Editing a minibinder against stage III sporulation protein AB

The target is stage III sporulation protein AB from Symbiobacterium thermophilum.

Target sequence: MTLKLLGAALTVLAPSWIGFQIAARYARRPAELRGFQNGLAVLVTEVEYGATPMPDALRSAARASGPVAGAVLADAADRLEGGGGITPGEALAAALEERRGATCLTPADQEILAALVPVLGASDRRDQVRHLRLALERLAAAEAEATDERRRYEKMYRYVGVLSGLALVLILI

Starting binder: EEQEEEPMKILVKALKKLLAKLIKKLDEISKNSGNSEETKKIIKKIELLIIIIIKMIEIIEEALD

Predicted complex (target, then binder):
């Protein structure tokens, strides 16, 4: 009797939890993409007009980027200041890889940022600004796509998860 | 976009097939069974399952549209 109720609760909770986790990824992706856009916009300004050292530029960008993108950019700044002769692009790549699981970025989103890796700190100012602006356009397009996906799928995964759990309880009990 | 639609279309098809089986089962039980308390519980359970599956189909189809 008590064991049956515990089993029923776990049967509802597991599909519901999975559904909510998937829904949460759809809910967060647009804001994460916007955060990276805000950060890269700061980098464009710092690279184009300033003589700001790259670690300082990355920290300024991180402050504009929200919690997820900001953590990545701040981590890149920390790695760059840590020495070892790495480029800003290599520092960014390491930060992205380390924090891959903390983001809701798709592999396609990650490729947009990866395109900056060989450029940042390794090419001239003009070339860096050009690649940063291209990444901004690609991130804006990705954000628009993510917003549409959120509108379509966030509710679906939440509700279907709960409904699947309720259906399983009815079948098993 | 299209990657997500194909698995969902397969799921909708399977849910509609299951829905058809449940409706048929409900009709059979309603015609062939008496009015025992156990029969009433089974009928109610199947009715609730049908409602749940219809709702799931509706929600998934709205997301596909």
């Amino acid at each position: 009797m008590t064991l049956k109720l515990l089993g029923a609760a776990l049967t509802v909770l597991a599909p519901s939890w999975i559904g909510f986790q998937i829904a949460a990824r759809y809910a967060r992706r647009p804001a994460e993409l916007r955060g990276f856009q805000n950060g890269l916009a700061v980098l464009v300004t710092e690279v184009e007009y300033g003589a700001t050292p790259m670690p300082d530029a990355l920290r300024s960008a991180a402050r504009a980027s929200g919690p997820v993108a900001g953590a990545v950019l701040a981590d890149a700044a920390d790695r760059l200041e840590g020495g070892g002769g790495i480029t800003p692009g290599e520092a960014l790549a390491a930060a992205l890889e380390e924090r891959r699981g903390a983001t809701c970025l798709t592999p396609a989103d990650q490729e947009i940022l990866a395109a900056l890796v060989p450029v940042l700190g390794a090419s001239d100012r003009r070339d860096q600004v050009r690649h940063l602006r291209l990444a901004l356009e690609r991130l804006a397009a990705a954000e628009a796509e993510a917003t549409d996906e959120r509108r379509r799928y966030e509710k679906m995964y939440r509700y279907v998860g709960v409904l699947s759990g309720l259906a399983l309880v009815l079948i098993l009990i | 976009e299209e990657q997500e639609e194909e698995p969902m279309k397969i799921l909708v098809k399977a849910l509609k097939k299951l829905l058809a089986k449940l409706i048929k089962k409900l009709d059979e039980i309603s015609k062939n069974s008496g009015n025992s308390e156990e029969t009433k519980k089974i009928i109610k359970k199947i009715e609730l399952l049908i409602i749940i599956i219809i709702k799931m189909i509706e929600i998934i189809e709205e997301a596909l549209d």

All structures and outcomes here are computed rather than measured, so real binding may differ.

Q: True or false: leucine in place of the binder's Ile59 would raise predicted affinity?

A: True, and the edit is kept. Ile59, on the second helix, rests against the target's Met156 and Tyr159. Leucine holds Tyr159 and trades Met156 for Val160. It is similarly hydrophobic but branches farther from the backbone, which probably suits both this patch and the helix.

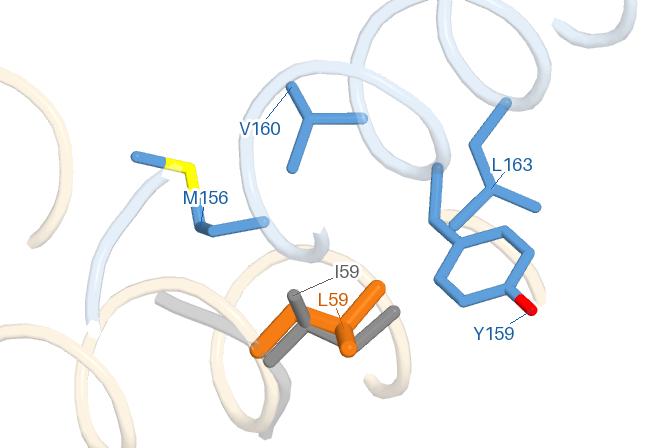
Leucine in place of Ile59 (old side chain gray, new orange), with the target's Met156, Tyr159, Val160 and Leu163 in blue. Each close-up shows one of several predicted models, with close polar atoms joined by dashes; a bond that most other predictions lack is treated as absent in the text.

Q: What do phenylalanine in place of Met8 and tyrosine in place of Ala63 do to modelled binding?

A: They impair it greatly and are dropped. Met8, on the first helix, lies against the target's Tyr153, Met156 and Tyr157. Ala63, on the second, meets Tyr153 and Met156, and its backbone hydrogen-bonds to Arg152. The variant cannot be placed reliably. The rings may crowd this shared patch, but neither can be blamed alone.

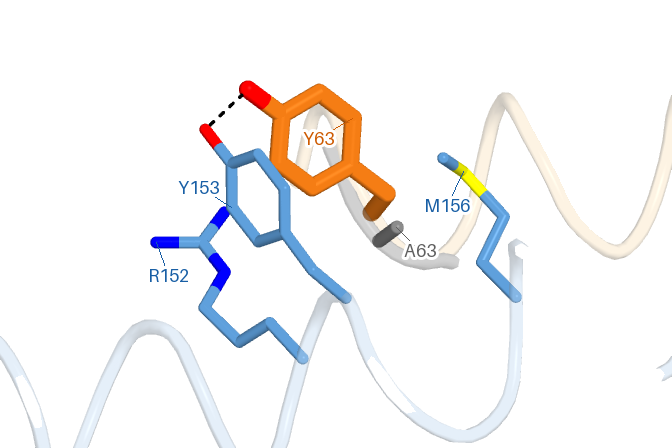
Tyrosine in place of Ala63, with the target's Arg152, Tyr153 and Met156.

Q: In your opinion, does leucine in place of Met56 push predicted affinity up or down?

A: Down, so methionine stays. Met56, on the second helix, touches the target's Leu163, and leucine reaches Val160 as well. The contacts do not explain the loss, though a flexible, unbranched chain may fit more comfortably.

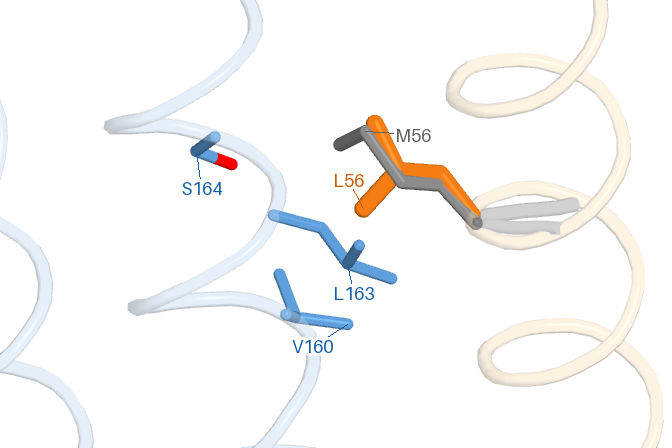
Leucine in place of Met56, with the target's Val160, Leu163 and Ser164.

Q: Does phenylalanine in place of Leu48 weaken computed binding?

A: Yes, and it is discarded. Leu48, on the second helix, nestles against the target's Leu170, which the ring only grazes. A flat aromatic seems a poorer match for that branched side chain.

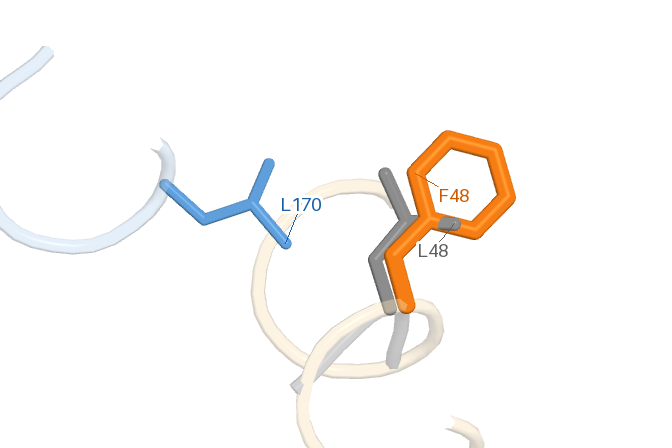
Phenylalanine in place of Leu48, with the target's Leu170.

Q: With histidine in place of Glu62, is the binder expected to bind less or more avidly than the best design so far?

A: Less avidly, so Glu62 remains. Late in the second helix, it brushes the target's Lys155, while histidine finds no lasting partner. Even a loose attraction between opposite charges may be useful.

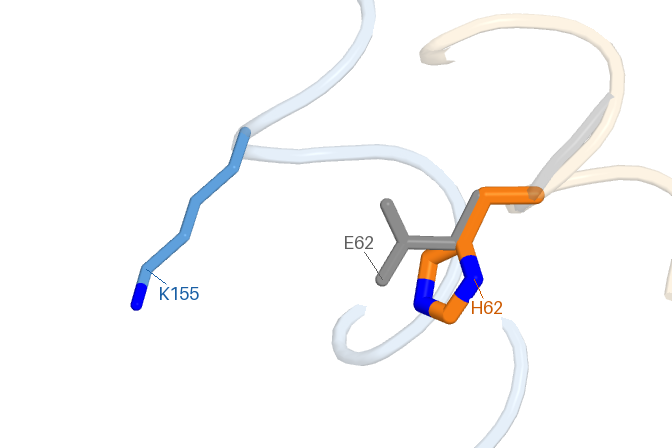
Histidine in place of Glu62, with the target's Lys155.

Q: True or false: arginine in place of Lys45 and lysine in place of Ile52 would boost predicted affinity?

A: False; it falls sharply, and both are rejected. On the second helix, Lys45 hydrogen-bonds to the backbone of the target's Ile173, and Ile52 sits among Leu163, Leu166 and Ala167. No dependable binding arrangement emerges for the variant. Burying a charge in that greasy patch is a plausible cause, but this step cannot separate the edits.

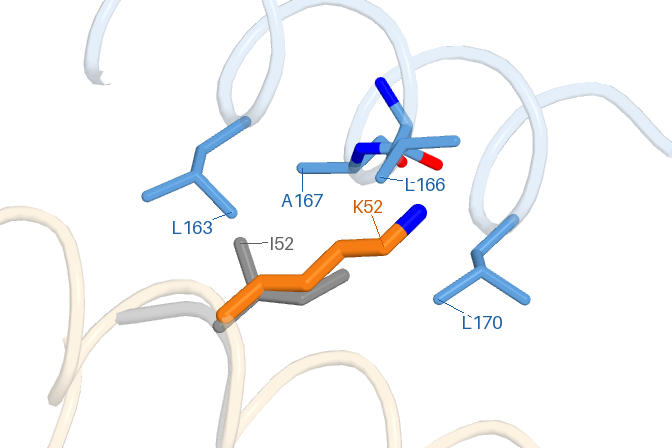
Lysine in place of Ile52, laid onto the earlier design's pose, with the target's Leu163, Leu166, Ala167 and Leu170.

Q: What does leucine in place of Met8 do to modelled binding?

A: It enhances binding and joins Leu59 in the best design so far. Leucine keeps the target's Tyr153 and Met156 but gives up Tyr157. Elsewhere, the binder's Met56 gains the target's Ser164, while its Glu4 nears the like-charged Glu149. The shorter side chain may let the helices settle more snugly.

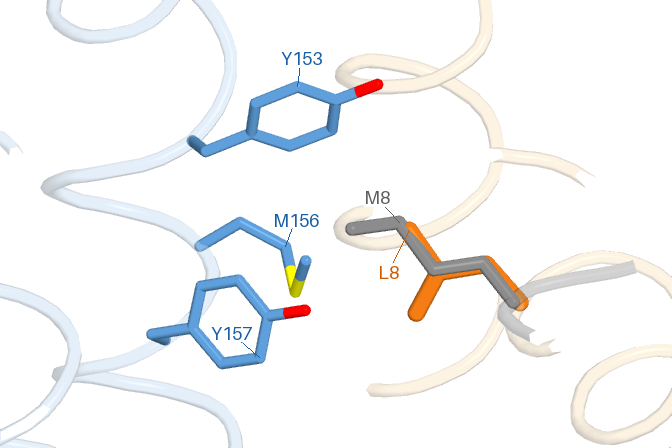
Leucine in place of Met8, with the target's Tyr153, Met156 and Tyr157.

Q: Would you say isoleucine in place of Glu5 and tyrosine in place of Leu8 push predicted affinity up or down?

A: Down, and neither is kept. Glu5, on the first helix, forms a salt bridge with the target's Arg152, whereas isoleucine merely skims Tyr153. Tyr8 keeps leucine's partners and adds packing and a hydrogen bond with Tyr157. However, the binder's Met56 loses the target's Ser164, and its Ile60 loses Val160. Either edit could contribute.

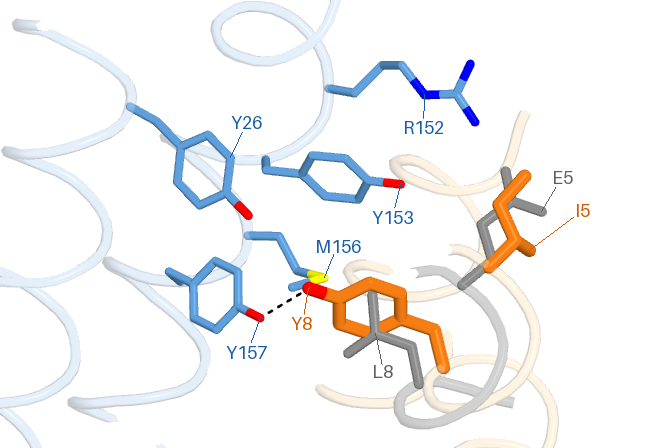
Tyrosine in place of Leu8 and isoleucine in place of Glu5, with the target's Tyr26, Arg152, Tyr153, Met156 and Tyr157.

Q: Does phenylalanine in place of Leu59 weaken computed binding?

A: No, it looks about the same, and leucine stays. The ring keeps the target's Tyr159 and exchanges Val160 for Lys155, Met156 and Leu163. The binder's Glu4 also engages the target's Tyr26, while its Glu1 approaches the like-charged Glu145. There is apparently room for a ring here, but no net reward.

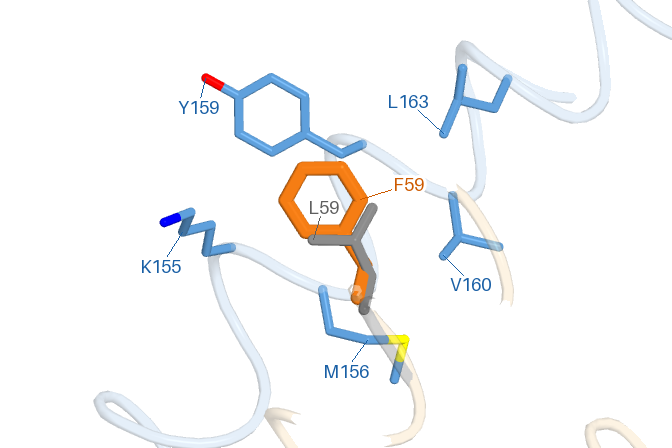
Phenylalanine in place of Leu59, with the target's Lys155, Met156, Tyr159, Val160 and Leu163.

Q: With valine in place of Lys45, is the binder expected to bind less or more avidly than the best design so far?

A: Far less avidly, so lysine stays. Valine touches the target's Leu170, but its side chain cannot hydrogen-bond to the Ile173 backbone. Because Ile173 ends the target chain shown, lysine's positive charge may also suit the terminal carboxylate. A hydrophobic contact seems a poor replacement.

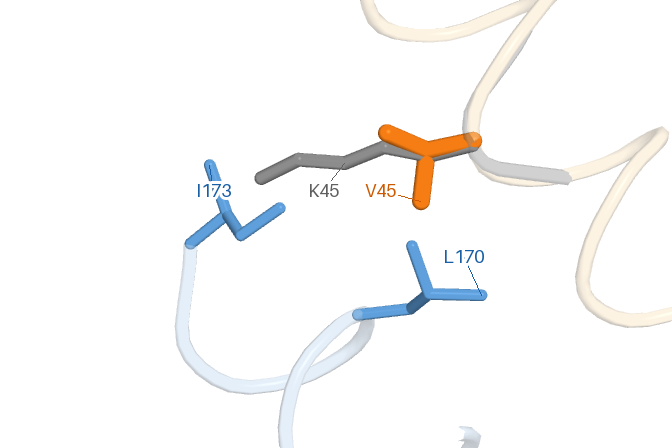
Valine in place of Lys45, with the target's Leu170 and Ile173.

Q: True or false: phenylalanine in place of Leu49 and glutamine in place of Leu64 would boost predicted affinity?

A: False; it goes down, and both are dropped. Both lie on the second helix. Like leucine, Phe49 meets the target's Ala167, Leu170 and Ile171. Leu64 only brushes Arg152, whereas Gln64 hydrogen-bonds to it through the backbone. The binder's Glu4 also gains hydrogen bonds to the target's Tyr26 and Tyr157. These contacts explain neither the decline nor which edit causes it.

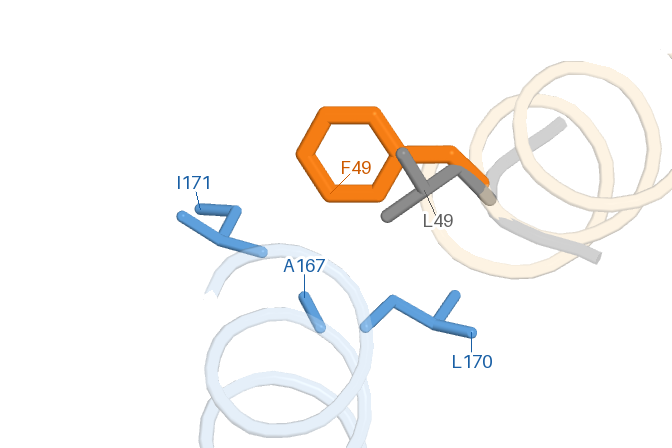
Phenylalanine in place of Leu49, with the target's Ala167, Leu170 and Ile171.

Q: What does tyrosine in place of Leu8, on its own, do to modelled binding?

A: It impairs binding, so Leu8 remains. Tyrosine again adds packing and a hydrogen bond with the target's Tyr157, and the binder's Glu62 gains a salt bridge to Lys155. Yet the binder's Met56 and Ile60 again lose the target's Ser164 and Val160. The bulky ring may prop the second helix away from the target.

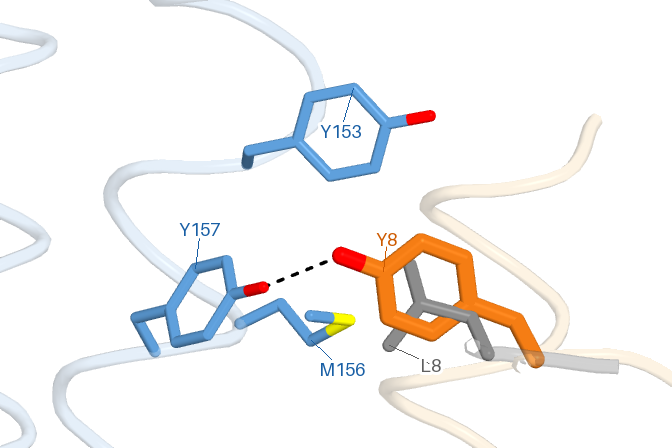
Tyrosine in place of Leu8, with the target's Tyr153, Met156 and Tyr157.

Q: In your view, does tryptophan in place of Leu49 push predicted affinity up or down?

A: Down, and it is set aside. Tryptophan keeps the target's Ala167, Leu170 and Ile171 and hydrogen-bonds to the Ala167 backbone, but the binder's Met56 slips off the target's Ser164. Extra bulk may disturb the fit, which would also agree with the earlier Phe49 variant.

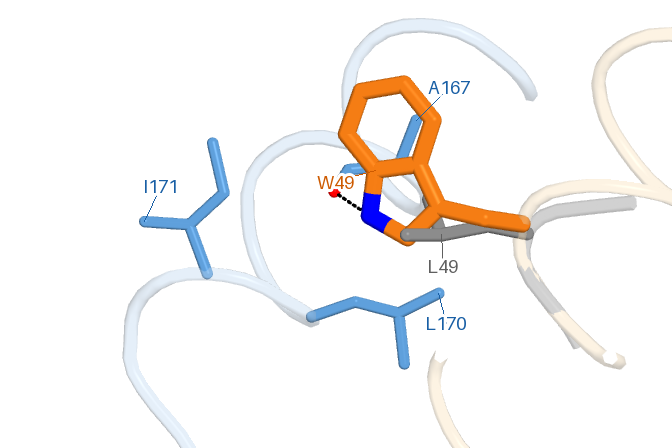
Tryptophan in place of Leu49, with the target's Ala167, Leu170 and Ile171.

Q: Does serine in place of Ile60 weaken computed binding?

A: Yes, severely, and isoleucine stays. Ile60, on the second helix, covers the target's Met156 and Val160. With serine, the binder's placement becomes uncertain. A small polar group probably leaves a gap where hydrophobic packing is needed.

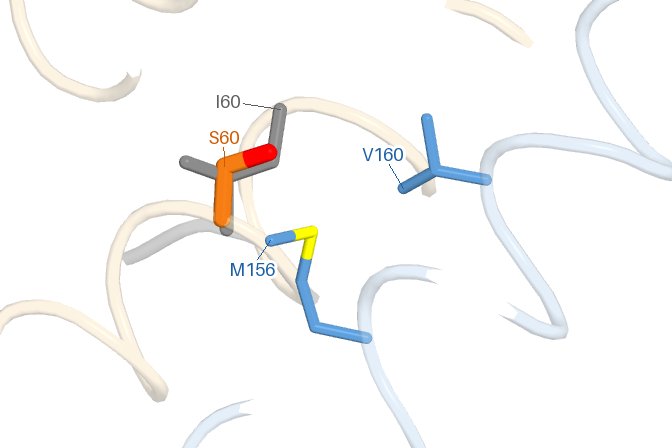
Serine in place of Ile60, with the target's Met156 and Val160.

Q: With serine in place of Glu1 and alanine in place of Asp65, is the binder expected to bind less or more avidly than the best design so far?

A: More avidly, and both are kept. Neither original residue, at the binder's nonhelical ends, holds onto the target. Ser1 lightly touches the target's Glu149 and Tyr153, while Ala65 stays free. The binder's Glu4 now hydrogen-bonds to the target's Tyr26 and leans against it and Tyr153. Removing negative charge near Glu149 may help, but neither edit can take sole credit.

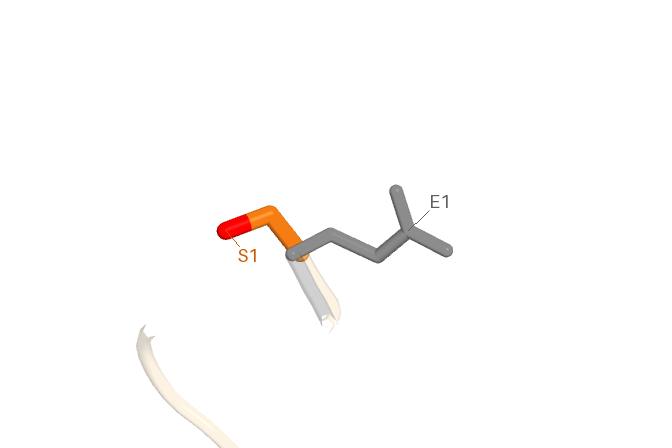
Serine in place of Glu1, with no target residue close enough to be drawn.

Q: True or false: lysine in place of Ile54 would boost predicted affinity?

A: False; it stays about level, and Ile54 is retained. Neither side chain at this second-helix position makes lasting contact with the target, which probably explains the indifference.

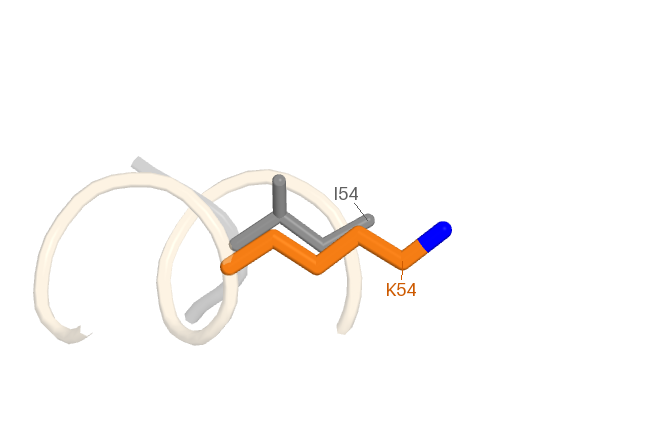
Lysine in place of Ile54, with no target residue close enough to be drawn.

The best design overall carries Ser1, Leu8, Leu59 and Ala65. Its interface is modelled with confidence, and it is predicted to bind far better than the starting binder.

Final binder: SEQEEEPLKILVKALKKLLAKLIKKLDEISKNSGNSEETKKIIKKIELLIIIIIKMIELIEEALA

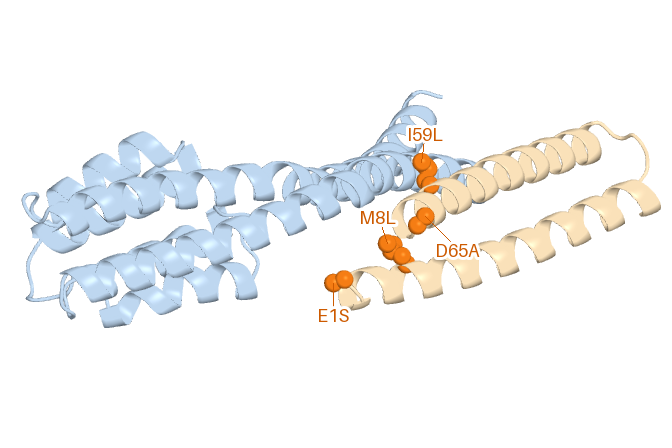
The final complex, with the target pale blue, the binder pale orange and side chains that differ from the start as orange spheres.

The predictions favor a binder that lays aliphatic side chains along the target's hydrophobic helical face, from Tyr153 to Ile171. On the binder, that means leucine at 8, 48, 49 and 59, flexible methionine at 56 and isoleucine at 60. Ile52 and the small Ala63 also line the interface, though each is edited only as part of a pair.

Polar contacts frame this strip. Above all, the predictions favor the binder's Lys45 reaching the target's Ile173 backbone. The binder's Glu4 pairs with the target's Tyr26 and its Glu5 with Arg152, while Glu62 near Lys155 seems worth keeping. Uncharged residues at the binder's two ends are favored in combination.

The edits to avoid are aromatic rings at 8, 48 and 49, a small polar residue at 60, loss of Lys45 and, probably, a charge at 52. Added contacts or hydrogen bonds alone do not ensure better predicted binding, and the fit of the whole helix appears to matter more.